Nanobody variants against a putative secreted Zn-dependent protease from Hymenobacteraceae

Target sequence: MSLSFISLWLSTLLFSPSPAAKPEPKPAAVEASVSMIPWSGQKRLTWDDFAGSPASENQHHALTSTNMEMKVKCEKNQLKFRVEAVFNPRESWTKNRKSAALLAHEQLHFDLTELHARMLRKRLAELPNACSRGAADLNRYANEAFTNWHKEQDLYDSQCHHGLDKARQQEWVENVAARLLELEQYAS

Starting nanobody, numbered sequentially rather than by an antibody scheme: QVQLVESGGGLVQAGDSLRLSCAASGRTSSIRTAAWFRQAPGKEREFVAAIRWSDGDTYYADSVRGRFTISKDNAKNTVNLRMNSLKSEDTAIYYCAAVNFELLDNFDLLSFYAYWGQGTQVTVSS

Predicted starting complex, target first:
């Protein structure tokens, strides 16, 4: 399991189908002109942050690309680490830029990423002698964090029917917010 | 969880080129840093080159800088080492290594690599 995970979660809406696609022009080379967005408790995503172009054949109405990135080094046998929850605007898209409910659903995918990043930061902060013990513990913690994060992301979409179950969606919003608060000392 | 298998070693003449390949299998999407190390007879295993997944940045030991190129192929799940202008002192067993987090430094620290291949022999004769 890697320190930087790229996970794509797709959403379905009750909204009407997309219009027929036109022939696509030649692809433009898109460099990292749009920076990764770090998670923020102060600023929420807006649809303007979803800069990707959906394929017309895709049945989902939105896709959120989010990741946990774990970077490490040892200085004088002391572990230095950074775990960052990030959103990739270039890989994220929507077919429905008017739905606040869909946006809230996609935002929680990002909130879940920060939640799991906080749990990993806590484990790493508590790990004694990480540099002298070698990569086994660090690699195991990264693998466990990615596995647990992936499982909870899938559970969220399954229980919320990709945002269509409003009552379940609200329960998830409240649960994740409470858990983020419990771990606020591990905000980056 | 991740298995690494090296290939492409062999006997070559000084001045020749050779390409090593490291095939990854298992949970390959988890790899975030990969490297090549080598070990000549009677010597300690030494760092050759590394590549980081997030930005594709590469790092080289001074002894190989300008002659060797590390690259990755995500479609094939391989990490490759192209070795140009080979010298007799490049004779060694070459090992592929990987880990599931990104290194900011310490690319030569053996203990930071969780997965290792069994190695492939490169022999450079004059």
């Amino acid at each position: 399991m890697s320190l930087s995970f790229i996970s794509l979660w797709l959403s379905t809406l009750l909204f009407s189908p997309s219009p027929a696609a036109k022939p696509e022009p030649k692809p433009a080379a898109v460099e990292a002109s749009v920076s990764m967005i770090p998670w923020s408790g102060q600023k929420r995503l807006t649809w303007d942050d979803f800069a990707g172009s959906p394929a017309s054949e895709n049945q989902h109405h939105a896709l959120t690309s989010t990741n946990m990135e774990m970077k490490v080094k040892c200085e004088k046998n002391q572990l230095k680490f950074r775990v960052e929850a990030v959103f990739n605007p270039r890989e994220s898209w929507t077919k429905n830029r008017k739905s606040a409910a869909l946006l809230a659903h996609e935002q929680l995918h990002f909130d879940l990423t920060e939640l799991h990043a906080r749990m990993l930061r806590k484990r790493l902060a508590e790990l004694p002698n990480a540099c002298s013990r070698g990569a086994a513990d660090l690699n195991r913690y990264a693998n466990e964090a990615f596995t647990n994060w992936h499982k909870e992301q899938d559970l969220y979409d399954s229980q919320c029917h990709h945002g269509l179950d409003k009552a379940r969606q609200q329960e998830w919003v409240e649960n994740v917010a409470a858990r983020l608060l419990e771990l606020e000392q591990y905000a980056s | 969880q991740v298995q690494l298998v090296e290939s492409g070693g062999g006997l070559v003449q000084a001045g020749d080129s050779l390409r090593l390949s490291c095939a990854a299998s298992g949970r390959t999407s988890s790899i975030r840093t990969a490297a090549w190390f080598r070990q000549a007879p009677g010597k300690e295993r030494e760092f050759v080159a590394a590549i980081r997944w997030s930005d594709g940045d590469t790092y080289y030991a001074d002894s190989v800088r300008g002659r060797f190129t590390i690259s990755k192929d995500n479609a094939k799940n391989t990490v490759n080492l192209r070795m140009n202008s080979l010298k007799s002192e490049d004779t060694a067993i070459y090992y592929c290594a990987a880990v599931n987090f990104e290194l900011l430094d310490n690319f030569d620290l053996l203990s930071f690599y969780a997965y290792w291949g069994q190695g492939t022999q490169v022999t450079v004769s004059s």

All structures here are predicted, and each mutation's effect is inferred from the modelled interface rather than measured.

Asn100Gln + Asp105Glu + Tyr115Gln, all in CDR3, ranks about level with the starting design. Gln100 keeps a hydrogen bond to target Asn143, and Glu105 lies against target Lys73 as the aspartate did. Positions 100 and 115 both lose their hydrogen bonds to target Asn139, while binder Ser29 gains one to the backbone of target Leu13. Losses and gains may offset each other, and the starting design remains the running best.

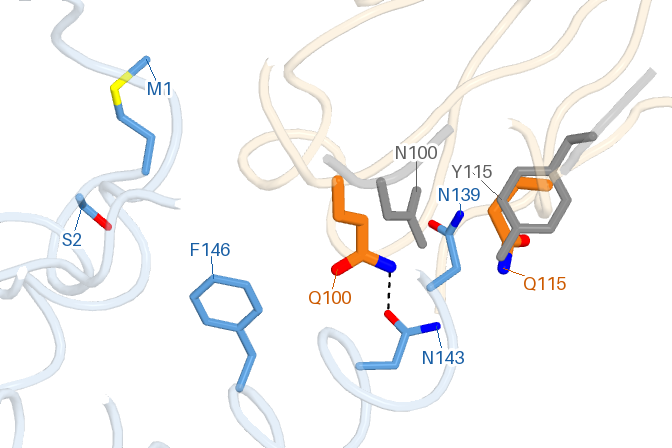
Asn100Gln and Tyr115Gln near target Asn139, Asn143 and Phe146, with old side chains in gray, new ones in orange and target residues in blue. In every panel, a dashed line is a polar contact in that particular model; the discussion ignores those that don't recur across predictions.

Ser111Gly in CDR3 ranks higher and becomes the running best. The serine made a backbone hydrogen bond with target Ala135, whereas the glycine makes one to target Asn139. The nanobody resettles, bringing its Leu109 against target Cys131 and giving up the bonds from its Asn100 and Tyr115 to Asn139. Glycine's small size and flexibility may let the loop fit more comfortably along this helix.

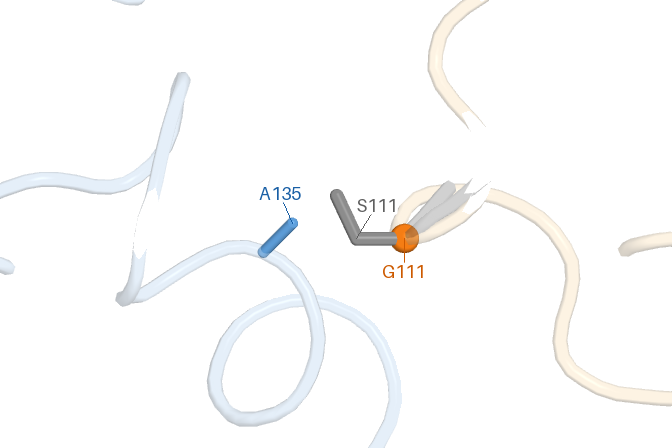
Ser111Gly beside target Ala135, with the old binder laid onto the new pose.

The predicted effect of Ser54Leu + Phe101Tyr + Glu102Ser is positive, and all three are carried forward. In CDR3, Tyr101 keeps the phenylalanine's contacts with target Met70, Val72, Leu138 and Asn139, and adds a hydrogen bond to Asn139. Ser102 preserves the backbone pairing with Met70 and Val72 on a target strand, while Leu54 in CDR2 only grazes target Glu69. Binder Arg32 also gains a salt bridge to Glu69. The new polar contacts are plausible contributors, but no single mutation can be credited.

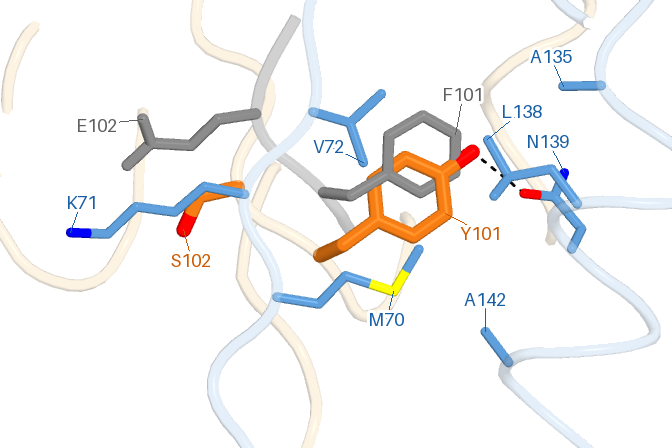
Phe101Tyr and Glu102Ser among target Met70, Lys71, Val72, Leu138 and Asn139.

Arg32Tyr in CDR1 ranks far below the running best and is dropped. The tyrosine forms hydrogen bonds to target Asn67 and the backbone of target Met68, but the salt bridge to Glu69 is gone. Neutral hydrogen bonds appear to be a poor substitute for a positive charge beside this acidic residue.

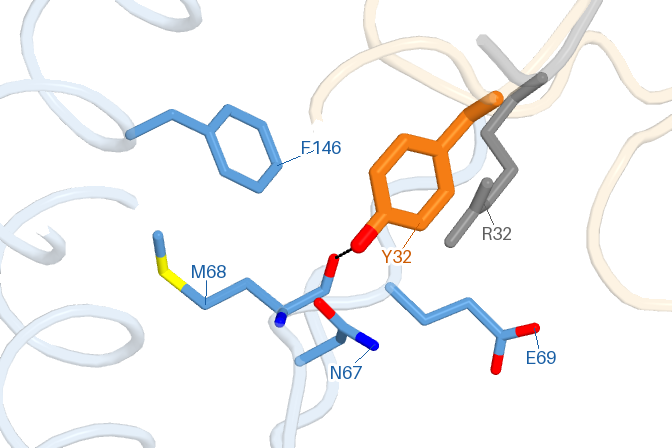
Arg32Tyr near target Asn67, Met68 and Glu69.

Asp55Pro + Gly56Arg + Ser102Pro is computed to be strongly unfavorable and is set aside. The variant cannot be placed reliably on the target, so its contacts are unknown. Ser102 had paired with the backbone of target Met70 and Val72, and proline lacks the amide hydrogen to donate to such a pairing. That is a likely cause, although the two CDR2 mutations, at positions that had little or no target contact, could also distort their loop.

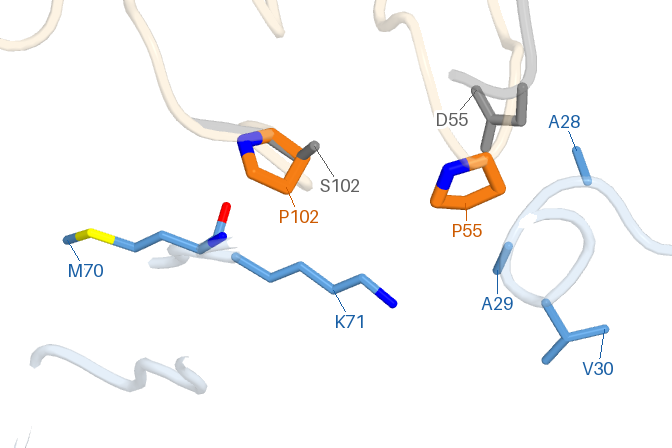
Ser102Pro and Asp55Pro near target Met70, Lys71, Ala28 and Ala29, with the variant laid onto the earlier design's pose.

With Asn106Gly in CDR3, the ranking hardly moves, and the running best stands. The asparagine lay against target Cys74 and hydrogen-bonded to its backbone, while the glycine only brushes it. Binder Leu104 and Phe112 also lose some packing. The side chain at 106 seems dispensable in this design.

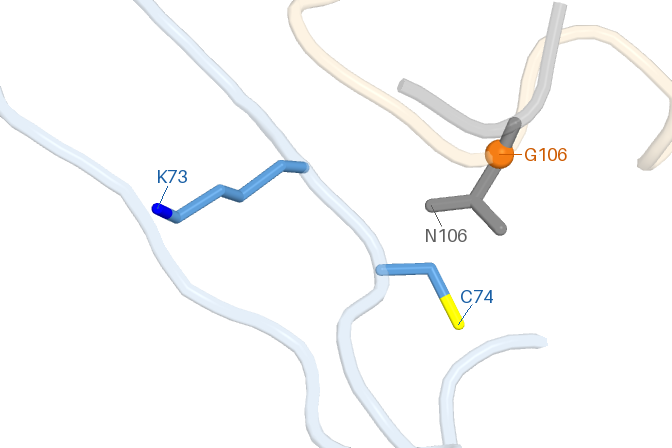
Asn106Gly beside target Lys73 and Cys74.

Tyr101Trp ranks lower, so the tyrosine stays. Tryptophan still sits against target Met70, Val72, Leu138 and Asn139, but it makes no hydrogen bond to Asn139. This site between strand and helix seems to favor a ring tipped with a hydroxyl over a larger ring.

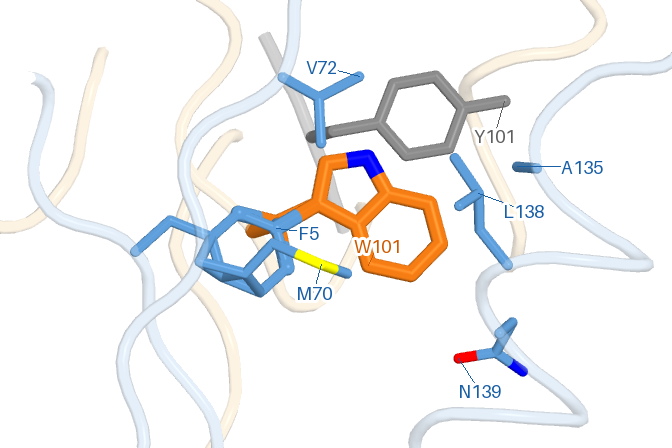
Tyr101Trp among target Met70, Val72, Leu138 and Asn139.

Asn100His + Asp105Asn + Ala114Gly, all in CDR3, is computed to be favorable and becomes the running best. His100 rests against target Phe146, where the asparagine had no lasting contact. Asn105 turns a glancing approach into packing against target Lys73 and Cys74, and takes over the hydrogen bond to the Cys74 backbone from binder Asn106. Gly114 has less contact with target Asn139 than the alanine had. CDR1 also engages a target helix, with Arg27 forming a salt bridge to Asp154 and Ser30 meeting Phe146. The gain belongs to the three mutations as a set.

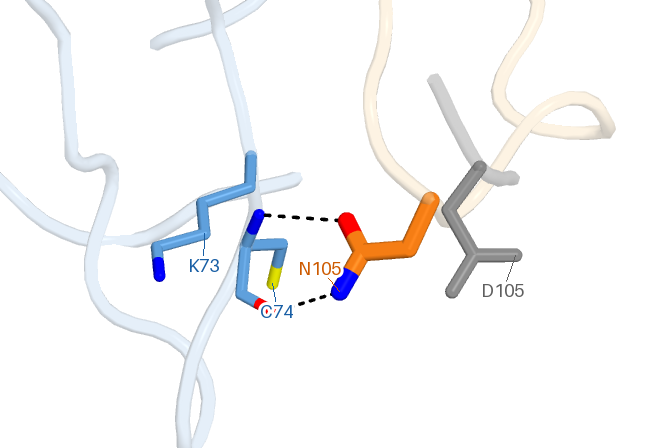
Asp105Asn beside target Lys73 and Cys74.

For Arg27Ser + Leu54Pro + Gly111Ser, the predicted effect is negative, and none is kept. Ser27 still touches target His150 but loses the arginine's hydrogen bond to it and the salt bridge to target Asp154. Pro54 has no lasting contact. Ser111 presses against target Ala135 and Ala136, and binder Tyr101 and Phe112 lose their hydrogen bonds to target Asn139. This fits the earlier preference for glycine at 111, though the lost charge at 27 may matter as much.

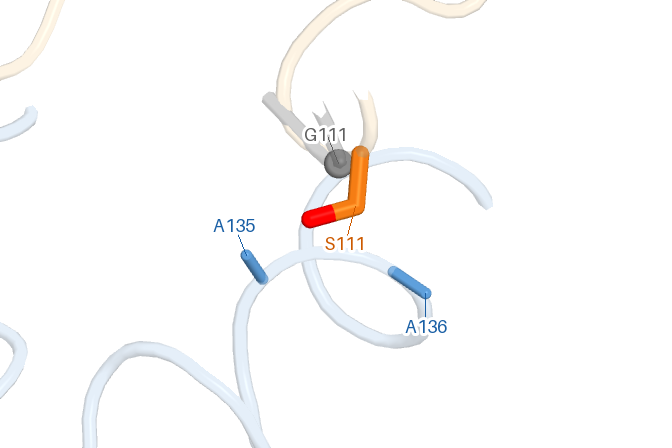
Gly111Ser beside target Ala135 and Ala136.

Thr33Ile + Leu109Ile + Leu110Gly ranks much lower and is discarded. Leu109 lay across target Cys131, Ser132 and Ala135, whereas isoleucine, which branches closer to the backbone, only skims the last two. Binder Tyr101 again loses its bond to target Asn139. Positions 33 and 110 have no lasting target contact before or after, so any effect of theirs is probably on the shape of the loops.

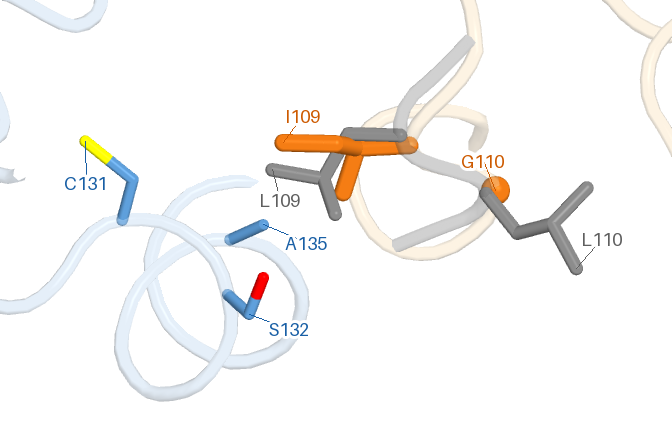
Leu109Ile and Leu110Gly near target Cys131, Ser132 and Ala135.

Arg27Lys + Ser102Asp + Leu103Thr also falls far below the running best and is not kept. Lysine retains the charge at 27 but holds on to neither target His150 nor Asp154. Asp102 keeps the strand pairing and adds a salt bridge to target Lys71, although binder Arg52 now lies near that lysine and may repel it. Thr103 touches target Val72 as the leucine did. Binder Tyr101 and Phe112 lose their bonds to target Asn139, and the new salt bridge evidently does not compensate for the losses.

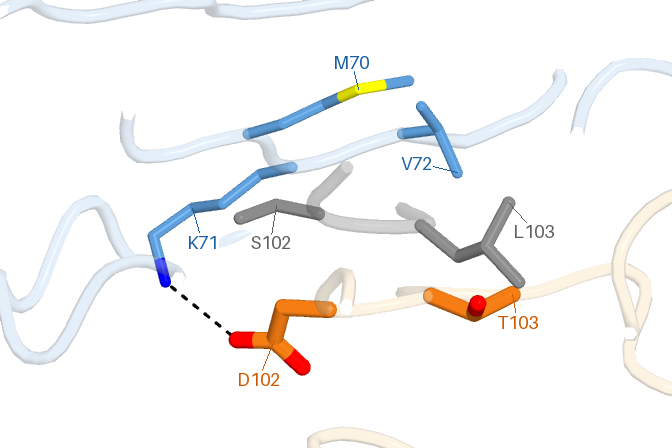
Ser102Asp and Leu103Thr along target Met70, Lys71 and Val72.

The predicted effect of Tyr115Phe in CDR3 is neutral, leaving the running best unchanged. The tyrosine rested against target Asn143, and the phenylalanine makes only light contact there. Binder Leu104 also slips off target Lys71. The hydroxyl at 115 appears to contribute little.

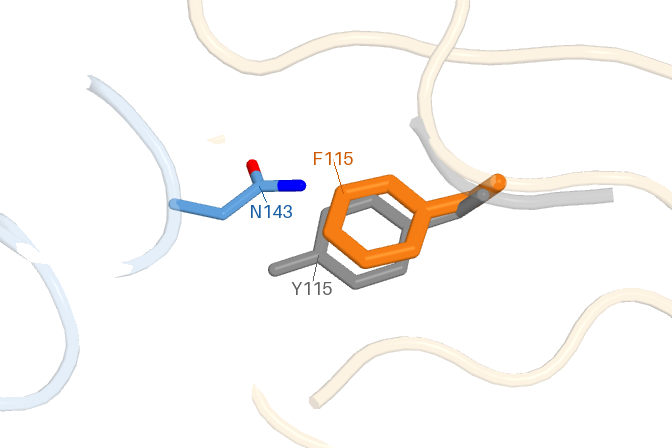
Tyr115Phe beside target Asn143.

Asn105His is computed to be strongly unfavorable, and the asparagine is retained. Histidine stays against target Lys73 but loses both the packing with Cys74 and the hydrogen bond to its backbone. Binder Asn106 picks that bond up again without rescuing the design. The ring may be too bulky to sit where the compact amide does.

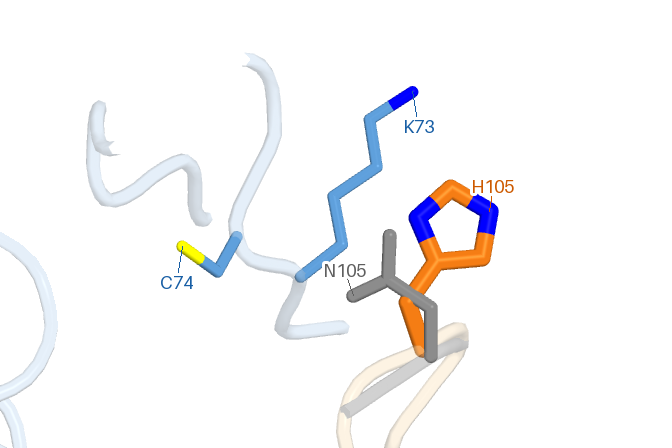
Asn105His beside target Lys73 and Cys74.

Tyr101Phe + Asn105Asp + Leu110Gly has a large negative predicted effect and is dropped. Phe101 keeps the hydrophobic contacts with target Met70, Val72 and Leu138 but loses Ala142 and the hydrogen bond to Asn139. Asp105 still bonds to the backbone of target Cys74, though it no longer lies snugly against that residue. Gly110 stays clear of the target, and binder Arg27 loses its salt bridge to target Asp154. The result agrees with a preference for Tyr101 and Asn105, but it cannot separate them from the mutation at 110.

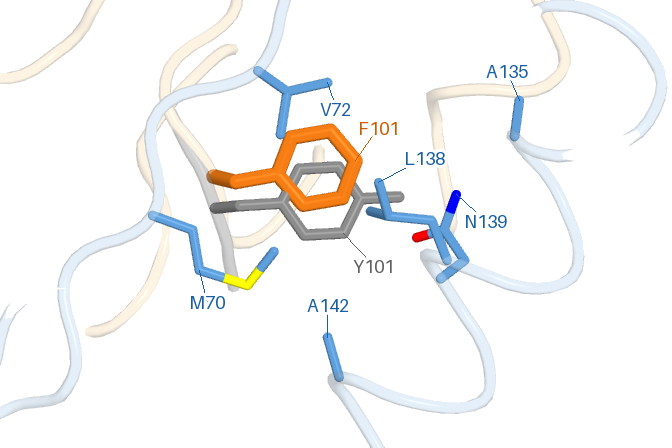
Tyr101Phe among target Met70, Val72, Leu138, Asn139 and Ala142.

Arg32Tyr + Gly111Lys + Tyr115Val ranks far lower, and the running best holds. Tyr32 touches target Glu69 and Phe146 and bonds to the Met68 backbone, but again forfeits the salt bridge. Lys111 reaches the backbone of target Cys131, while Val115 loses contact with target Asn143. Binder Leu103 and Phe112 come away from target Val72, and binder Leu109 from Cys131. Arg32Tyr was very costly alone in an earlier design, so it may explain much of this drop.

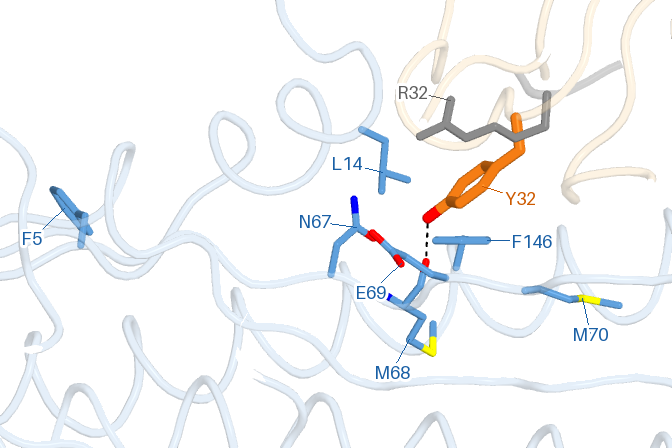
Arg32Tyr near target Met68, Glu69 and Phe146.

Ser102Tyr + Leu109Tyr + Phe112Val, all in CDR3, is computed to be highly unfavorable and is not adopted. Tyr102 maintains the strand pairing and leans on target Lys71. Tyr109 makes only faint contact with the helical patch that leucine covered. Val112 keeps its backbone hydrogen bond to target Asn139 but loses the phenylalanine's contacts with target Val72, Leu79 and Ala135. Poorer hydrophobic packing at 109 and 112 is the likeliest explanation.

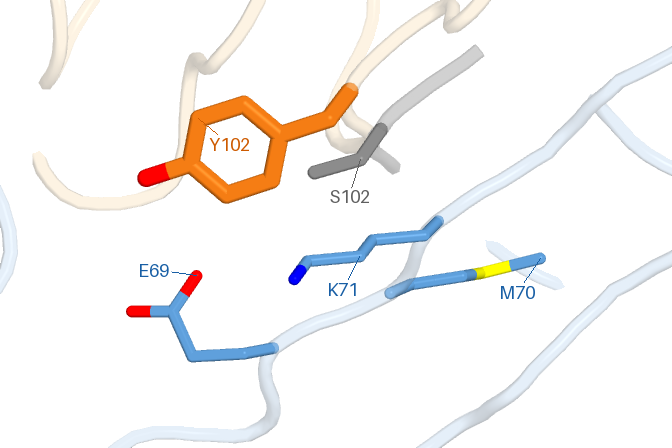
Ser102Tyr beside target Glu69, Met70 and Lys71.

Asn105Met ranks lower and is set aside. Like histidine, methionine keeps target Lys73 but loses Cys74, leaving the backbone hydrogen bond to binder Asn106. A new contact between binder Gln1 and target Thr147 does not offset this. Position 105 seems to want a short polar side chain that both fits against Cys74 and bonds to it.

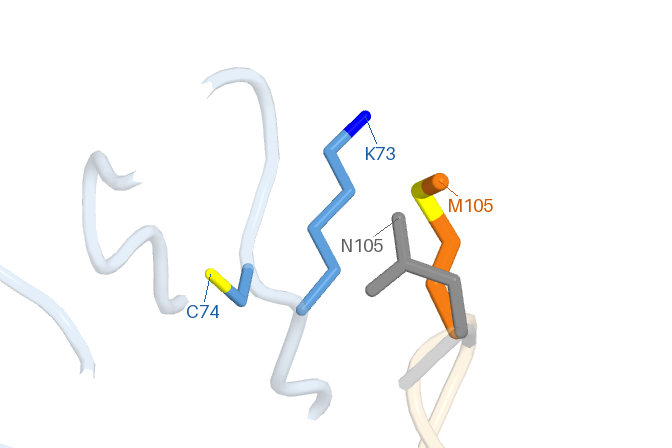
Asn105Met beside target Lys73 and Cys74.

The predicted effect of Arg27Leu + Ser102Gln + Phe112Leu is negative, so the running best is unchanged. Leu27 touches target His150 but can form neither the hydrogen bond to it nor the salt bridge to Asp154. Gln102 keeps the strand pairing and adds contact with target Lys71. Leu112 retains only target Ala135, losing Val72, Leu79 and the backbone bond to Asn139. The losses at 27 and 112 could each account for the drop.

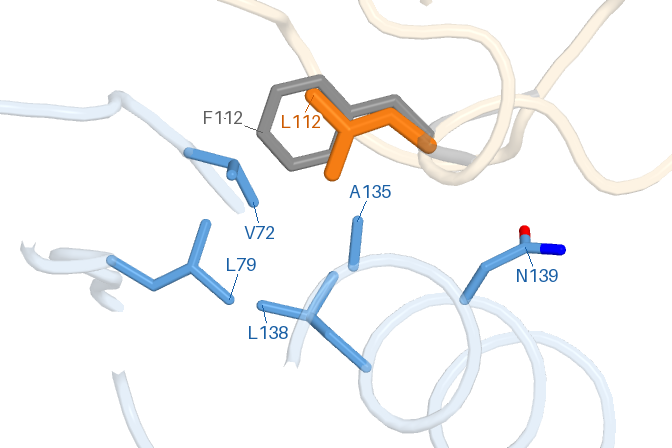
Phe112Leu near target Val72, Leu79, Ala135 and Asn139.

The best design overall carries Ser54Leu + Asn100His + Phe101Tyr + Glu102Ser + Asp105Asn + Ser111Gly + Ala114Gly. It ranks far higher than the starting nanobody, and its interface is predicted with confidence.

Final sequence: QVQLVESGGGLVQAGDSLRLSCAASGRTSSIRTAAWFRQAPGKEREFVAAIRWLDGDTYYADSVRGRFTISKDNAKNTVNLRMNSLKSEDTAIYYCAAVHYSLLNNFDLLGFYGYWGQGTQVTVSS

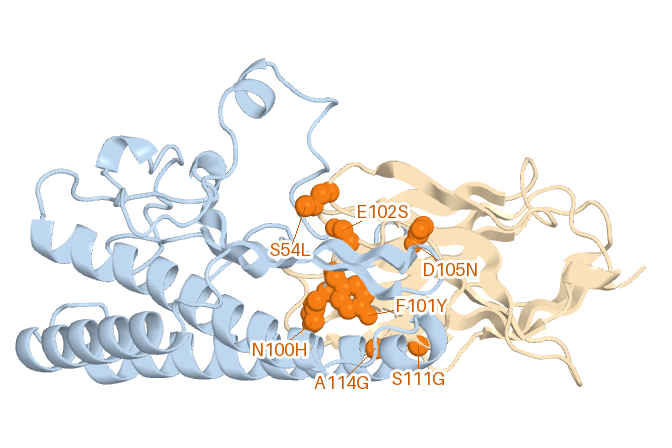
The whole final complex, with the target in pale blue, the binder in pale orange and side chains that differ from the start as orange spheres.

The predictions favor a binder whose CDR3 pairs with the target strand from Met70 to Val72, through the backbone at positions 102 and 104, and fills the space between that strand and the neighboring helix. Single mutations support tyrosine at 101, reaching target Asn139 from a hydrophobic site, asparagine at 105 against target Cys74, glycine at 111 beside the helix, and arginine at 32 opposite target Glu69. Evidence from combined mutations is less certain, but points to leucine at 109 over target Cys131 to Ala135, phenylalanine at 112 against target Val72 and Leu79, and arginine at 27 for target His150 and Asp154. His100 adds contact with target Phe146, though it was never tested alone.

The predictions argue against replacing either arginine, putting tryptophan at 101, enlarging 105 to histidine or methionine, adding a side chain at 111, or shrinking 112. Proline at 102 and glycine at 110 appear only in variants that rank far lower. The side chain at 106 and the hydroxyl at 115 seem to matter little. Extra contacts alone are a poor guide, since variants that gained them while losing the salt bridges or hydrophobic packing above still rank lower.